Substitutions in a minibinder against a Chloroflexota thioesterase

Our target is a thioesterase from Chloroflexota.

Target sequence: MASAIPTGLTHEMMATVTEDMSPPHLKGAAVLSTPAMISLMEQCALQAMLPYLDPGETTVGTEVCVTHDAALRVGQQVTIRARFQGVEGRRYVWEVEALGPDGRRIGGGTHKRAVVSLARLGGQGG

Starting binder sequence: DDDDEEDFFNYMWFVFRLFDEDTGEWETVMFKVPKSKIKTEEEAEKARKELRDLLESGKREEAEKKYSEYYSF

Folding the sequences together gives this model.
């Protein structure tokens, strides 16, 4: 880590729900899937961490604990919010939320990330 | 308009990534736990810690037995 992440640091990411973010078996009922929502949450926390990493570092999501509380359809906008809670051992703890266009909670909970060297990661993202 | 698949709203979702030192690869393990079994944040935190401890100690079958649904890759 090049510098410490300020506790309470908040980052937001916006996306439009696309068909590839919906369960493939639900033809015509295209809604944001739980795995896609989690992936967006992980991306948001990664983006928040990037300015604080040393060159040649990235992060790996080690845990997610969330609820998925409401439907969001293809074409609707989702706002992902990540707020830094602190460090637990080697894990950076984030509170994560997904919000609909009206500010309604779509899902949320806790997400933890570990800092890793890119050289040792084997090309995985995430 | 088509119906949503609403059963995913009835669950709390847990994802863990575990490093396998024998293969040098990361494994992703996912559980879904009915909200009827986890009603408070304290209960959710207890379940999370228990799942993590079981997985890290190699007791994956015990974790799966105690929490009856999961996804694998």
């Amino acid at each position: 880590m090049a510098s410490a992440i300020p506790t309470g640091l908040t980052h937001e990411m916006m996306a439009t729900v696309t068909e590839d973010m919906s369960p493939p078996h639900l033809k015509g009922a295209a809604v944001l899937s739980t795995p896609a929502m989690i992936s967006l949450m992980e991306q948001c926390a990664l983006q928040a961490m990037l300015p604080y990493l040393d060159p040649g570092e990235t992060t790996v999501g080690t845990e997610v604990c969330v609820t998925h509380d409401a439907a969001l359809r293809v074409g609707q906008q989702v706002t992902i919010r990540a707020r830094f809670q602190g460090v637990e051992g080697r894990r950076y703890v984030w509170e994560v939320e997904a919000l609909g266009p009206d500010g309604r909670r779509i899902g949320g909970g806790t997400h933890k990330r570990a800092v890793v060297s890119l050289a040792r990661l084997g090309g995985q993202g995430g | 308009d088509d119906d949503d698949e609403e059963d995913f709203f009835n669950y709390m979702w847990f994802v863990f990534r575990l490093f396998d030192e024998d293969t040098g690869e990361w494994e992703t393990v996912m559980f879904k736990v009915p909200k009827s079994k986890i009603k408070t944040e304290e209960e959710a935190e207890k379940a999370r810690k228990e799942l993590r401890d079981l997985l890290e100690s190699g007791k994956r079958e015990e974790a799966e037995k105690k929490y009856s649904e999961y996804y694998s890759f």

Every structure we look at, and every verdict on whether a change strengthens, weakens or preserves binding, comes from computation rather than measurement.

In the first trial, R17N in the binder is expected to lower affinity for the target sharply. R17 sits on the binder's first strand, where it forms a salt bridge with the target's E42 and hydrogen bonds with the backbone of G61 and T62. With asparagine there, the complex can no longer be modelled with confidence. A short, neutral side chain presumably cannot replace arginine's reach and charge. The starting design remains our template, the best design so far.

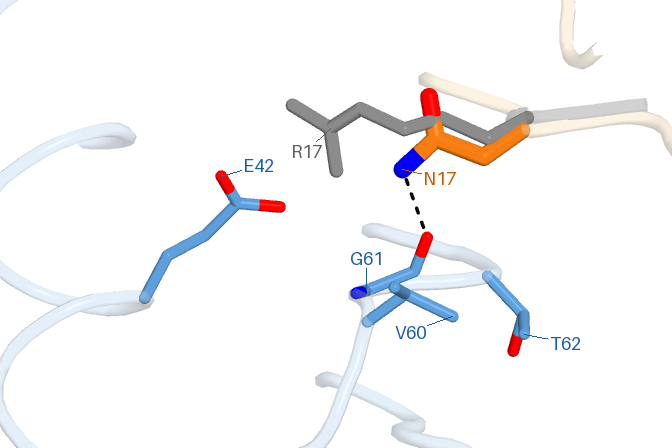
R17N near the target's E42, V60, G61 and T62, with the old side chain in gray, the new one in orange and target residues in blue. Here and below, any dashes link polar atoms that lie close in one sampled model; the text goes by what most predictions agree on, which may be fewer bonds.

Next comes M12V, which is predicted to bind more tightly than the template. On the same strand, methionine lies against the target's C65, whereas valine only grazes C65, V66 and T67. Nearby, the binder's V15 gains a contact with the target's I38. Beta-branched residues suit strands, so valine may help this one settle into place. M12V goes into the template.

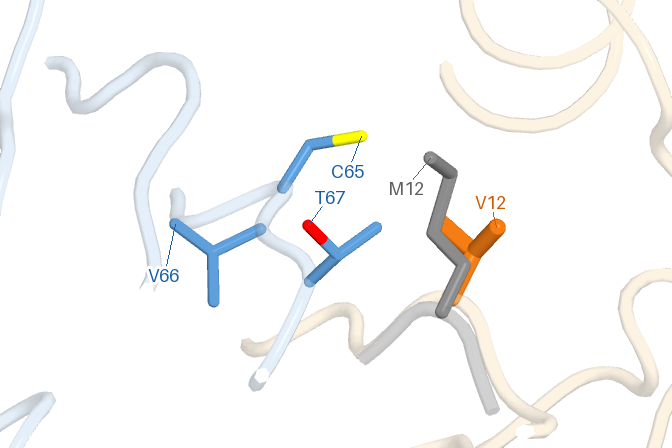
M12V beside the target's C65, V66 and T67.

If we make R48Y, binding is predicted to be badly compromised. From the binder's first helix, R48 rests on the target's E63 and forms a salt bridge with it, despite the like charge of the target's K112 close by. The tyrosine variant has no reliable predicted placement. I read that as a sign that the pairing with E63 outweighs any repulsion, and R48 stays.

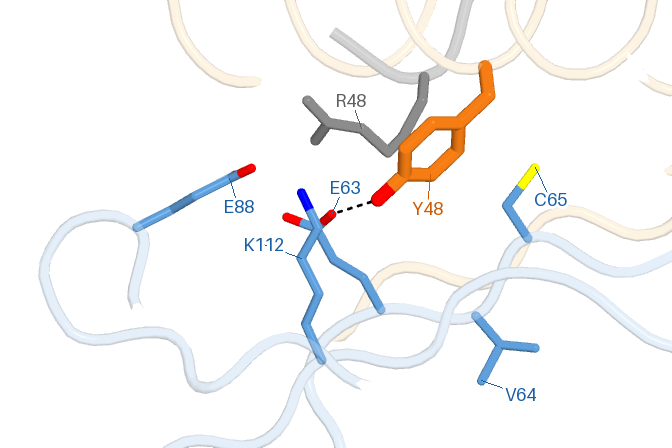
R48Y with the target's E63, V64, C65, E88 and K112.

V15Y is expected to cost a great deal of affinity. The binder's V15 touches the target's I38 and V64 and makes a backbone hydrogen bond with V64. Tyrosine keeps the V64 interactions but trades I38 for the charged E42. The binder's W13 also loses its packing against the target's V66, while R48 picks up C65. The ring seems too large for this nonpolar spot, so we keep valine.

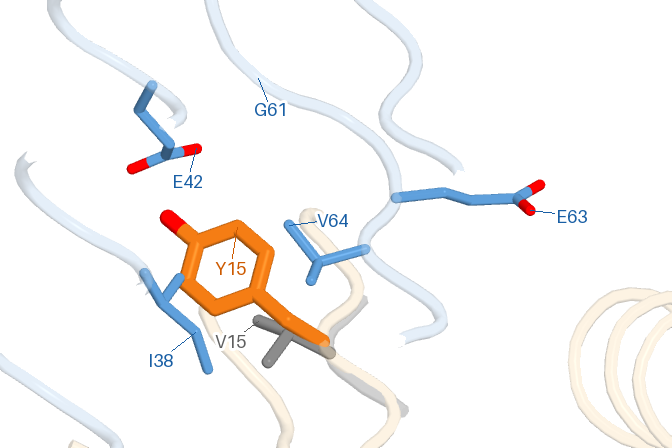
V15Y among the target's I38, E42, G61, E63 and V64.

Now a pair, F14Y+K35R, whose predicted binding is indistinguishable from the template's. On the first strand, tyrosine covers the target's C65 just as phenylalanine does. In a binder loop, arginine keeps lysine's contact with the target's T67 and adds a salt bridge to D69. That looks attractive, but the pair shows no net gain, and we cannot separate its two halves. Neither is kept.

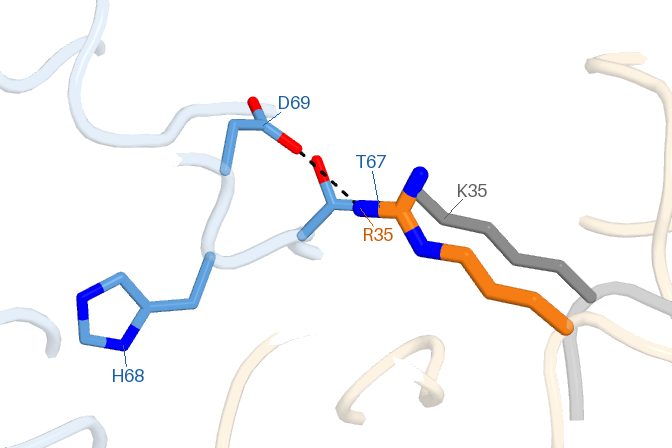
K35R next to the target's T67, H68 and D69.

With R52H, we would expect binding to be weakened. R52, on the first helix, lies against the target's E63, forms a salt bridge with it and donates a hydrogen bond to the backbone of T62, though it also sits near the positive R91. Histidine merely brushes E63 and R91. Being shorter and mostly uncharged, it is likely a poor partner for the glutamate. The template keeps R52.

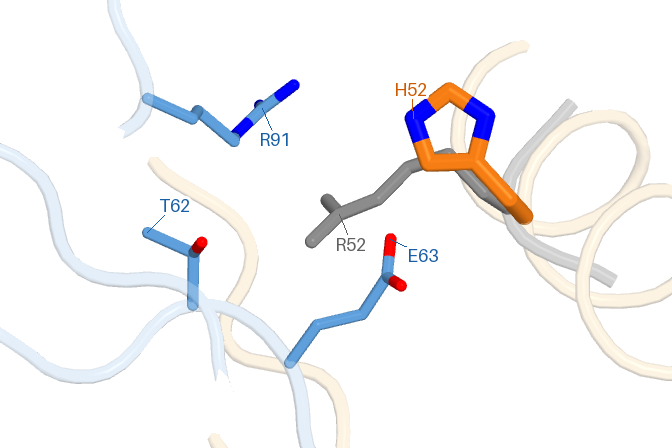
R52H facing the target's T62, E63 and R91.

F16P+R52F is expected to lower affinity severely. Both original residues, one on the strand and one on the helix, contact the target's E63, and without them no dependable model of the complex emerges. Proline lacks the backbone NH used in strand pairing, and phenylalanine cannot supply the charge or hydrogen bonding of R52. Either could be responsible, and we discard both.

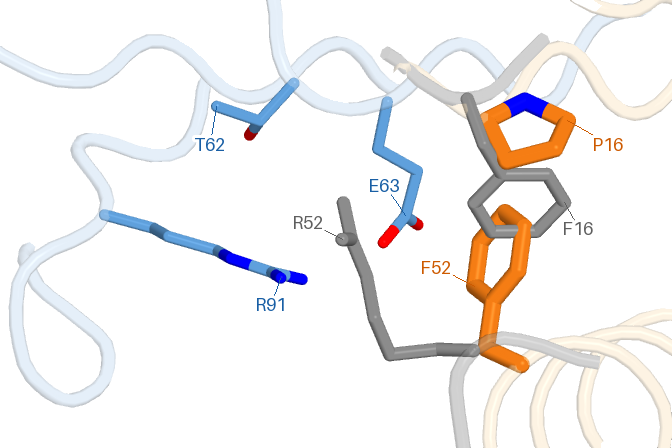
R52F and F16P with the target's T62, E63 and R91.

Consider F8W+E56K, which is predicted to bind more loosely than the template. In the loop before the first strand, F8 touches the target's H68, and tryptophan spreads further, onto P23, L26 and S33. The binder's F73 also gains a contact with the target's P35. On the helix, however, lysine gives up E56's salt bridge with the target's R91, and R52 loses its hydrogen bond to T62. The added packing does not make this pair a success, and it is dropped.

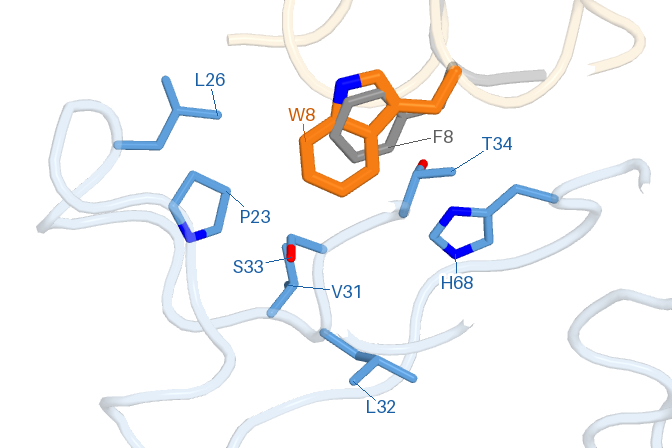
F8W near the target's P23, L26, S33, T34 and H68.

If K35V is introduced, predicted binding suffers. The binder's lysine reaches from its loop to the target's T67, while valine makes no lasting contact with the target. The salt bridge from the binder's E56 to R91 disappears too. Since arginine was tolerated here in the earlier pair, the position seems to favor a long, positive side chain, which fits with the target's acidic D69 nearby. K35 stays.

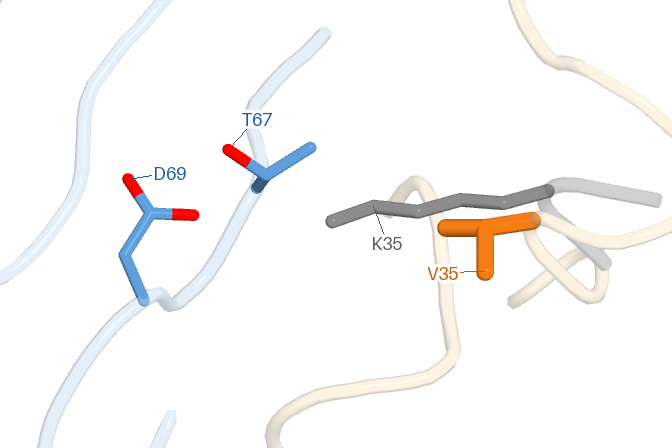
K35V alongside the target's T67 and D69.

E56K on its own is expected to reduce affinity. A salt bridge with the target's R91 becomes a meeting of two positive charges, and R52 again loses its hydrogen bond to T62. New contacts from the binder's V12 to T67 and from F19 to R120 do not make up the difference. Repulsion is the likely cause, and it could account for the loss with F8W+E56K without any fault in the tryptophan. We keep E56.

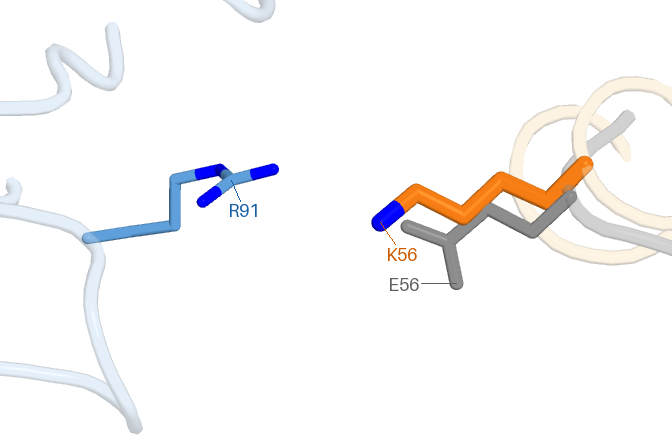
E56K opposite the target's R91.

We turn to A47V, and the prediction is tighter binding than the template. Neither alanine nor valine at this position on the first helix makes a steady contact with the target. Elsewhere, the binder's F8 gains the target's T34, while R52 loses its hydrogen bond to T62, so that bond is apparently dispensable. The contacts offer no clear explanation, although better packing within the binder is possible. A47V is carried forward.

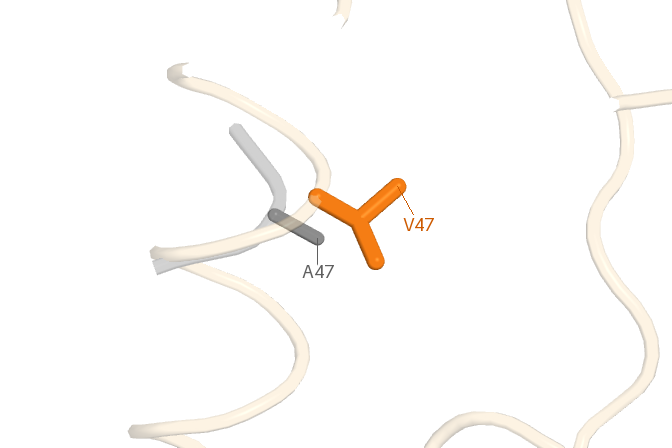
A47V, with no target residue close enough to be drawn.

With F16V, binding is expected to be unaffected. The phenylalanine lies on the target's E63, and valine only skims T62. The binder's R17 now leans on T62 and R52 recovers its hydrogen bond there, while F8 slips off the target's S33 and T34. The ring at position 16 therefore appears replaceable by a smaller residue that suits a strand. With nothing gained, the template is unchanged.

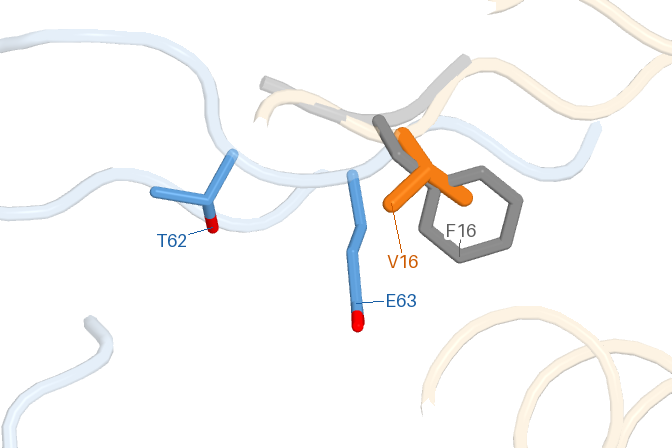
F16V beside the target's T62 and E63.

F8P+V29F is expected to raise affinity. By now F8 contacts the target's P23, S33, T34 and H68, and proline retains only H68. Position 29, on the binder's second strand, has no steady target contact with either side chain. R52 regains its hydrogen bond to T62. Proline may stiffen the loop, or phenylalanine may support the binder's fold, but we cannot assign the credit. Both enter the template.

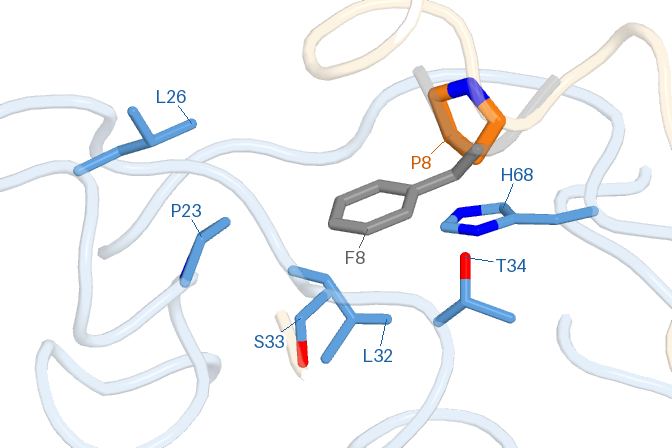
F8P with the target's P23, L26, S33, T34 and H68.

Then we have F16Y, whose computed binding is far weaker than the template's. Tyrosine rests on the target's E63 just as phenylalanine does, so the contacts leave this large loss unexplained. Given that valine was tolerated, one guess is that there is no room or suitable partner for the added hydroxyl. F16 stays.

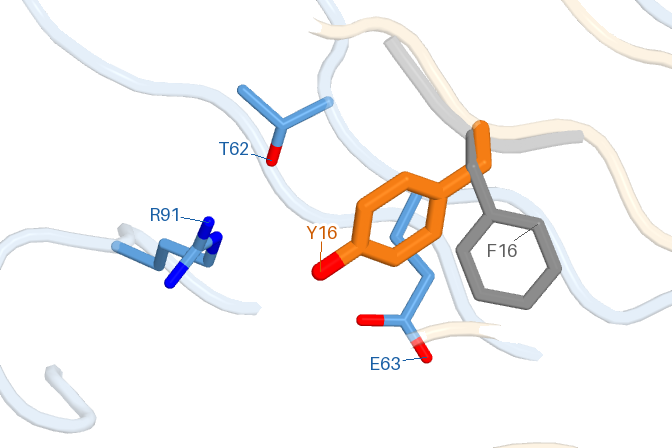
F16Y near the target's T62, E63 and R91.

If we make F14M, modelled binding is much as before. Methionine takes over the contact with the target's C65, and the binder's M30 and Y70 both come to touch the target's P35. Together with the earlier tyrosine, this suggests that C65 can be covered by various sizeable, largely nonpolar side chains. The template retains F14.

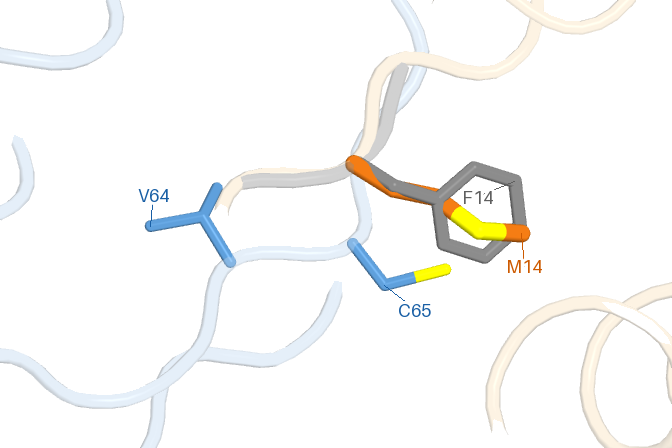
F14M next to the target's V64 and C65.

W13M is expected to lower affinity. Like tryptophan, methionine at this strand position touches the target's T34 and keeps the backbone hydrogen bond with V66. The binder's V12 gains T67 and Y70 gains P35, while R52 loses its bond to T62. Position 13 keeps the same partners, so the contacts say little about the cause, but a broad, rigid ring may fill the space better than a flexible chain. We keep W13.

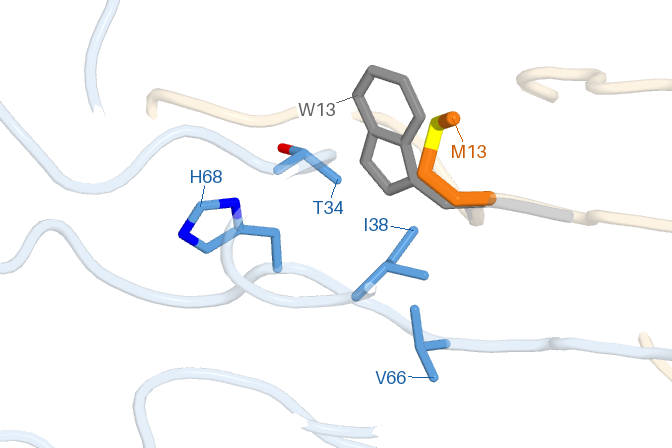
W13M among the target's T34, I38, V66 and H68.

For K39E, predicted binding is about level with the template. This binder loop position has no steady contact with the target as either lysine or glutamate, which is presumably why reversing its charge matters so little. The substitution is not adopted.

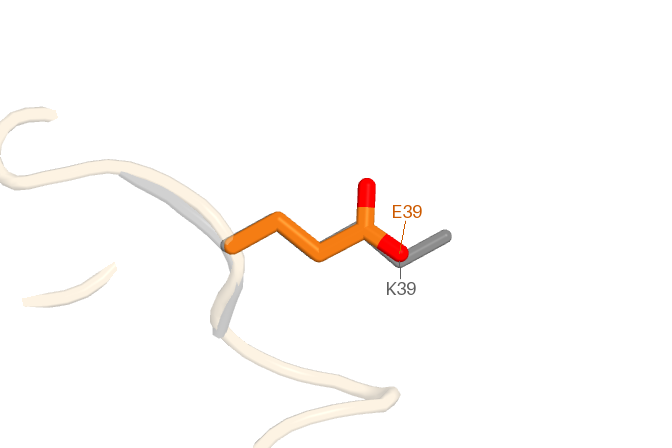
K39E, which has no target residue near enough to be shown.

The best design overall thus carries F8P+M12V+V29F+A47V. It is predicted to bind far better than the starting design, with a confidently modelled interface.

Final binder sequence: DDDDEEDPFNYVWFVFRLFDEDTGEWETFMFKVPKSKIKTEEEAEKVRKELRDLLESGKREEAEKKYSEYYSF

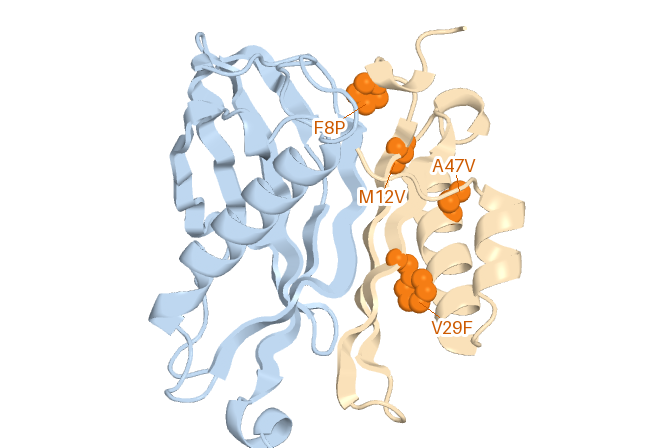
The whole final complex, with the target in pale blue, the binder in pale orange and the side chains that differ from the start as orange spheres.

So what does this target want? The predictions favor a binder strand laid along the target's own, with W13, V15 and R17 making backbone hydrogen bonds to the target's V66, V64 and T62. On that strand they favor tryptophan at 13 against T34, a compact nonpolar residue at 15 against I38 and V64, and arginine at 17 to meet E42. Valine is preferred to methionine at 12. Position 14 accepts several ways of covering C65, and position 16 takes phenylalanine or valine.

Around the strand, the models favor arginines at binder positions 48 and 52, both paired with the target's E63, and a long, positive residue at 35 near T67 and D69. The binder's P8 touches H68, F9 lies along H68 to A71, W26 covers V60, and E5 meets H25 and L26, although those last three binder positions were never varied.

The predictions argue against tyrosine at 15 or 16, against giving up any of the three interface arginines, against valine at 35, and against lysine at 56, near the target's R91. They also give little reason to pursue contacts for their own sake, since the predicted gains come from substitutions that touch the target lightly or not at all, while the main anchors stay in place.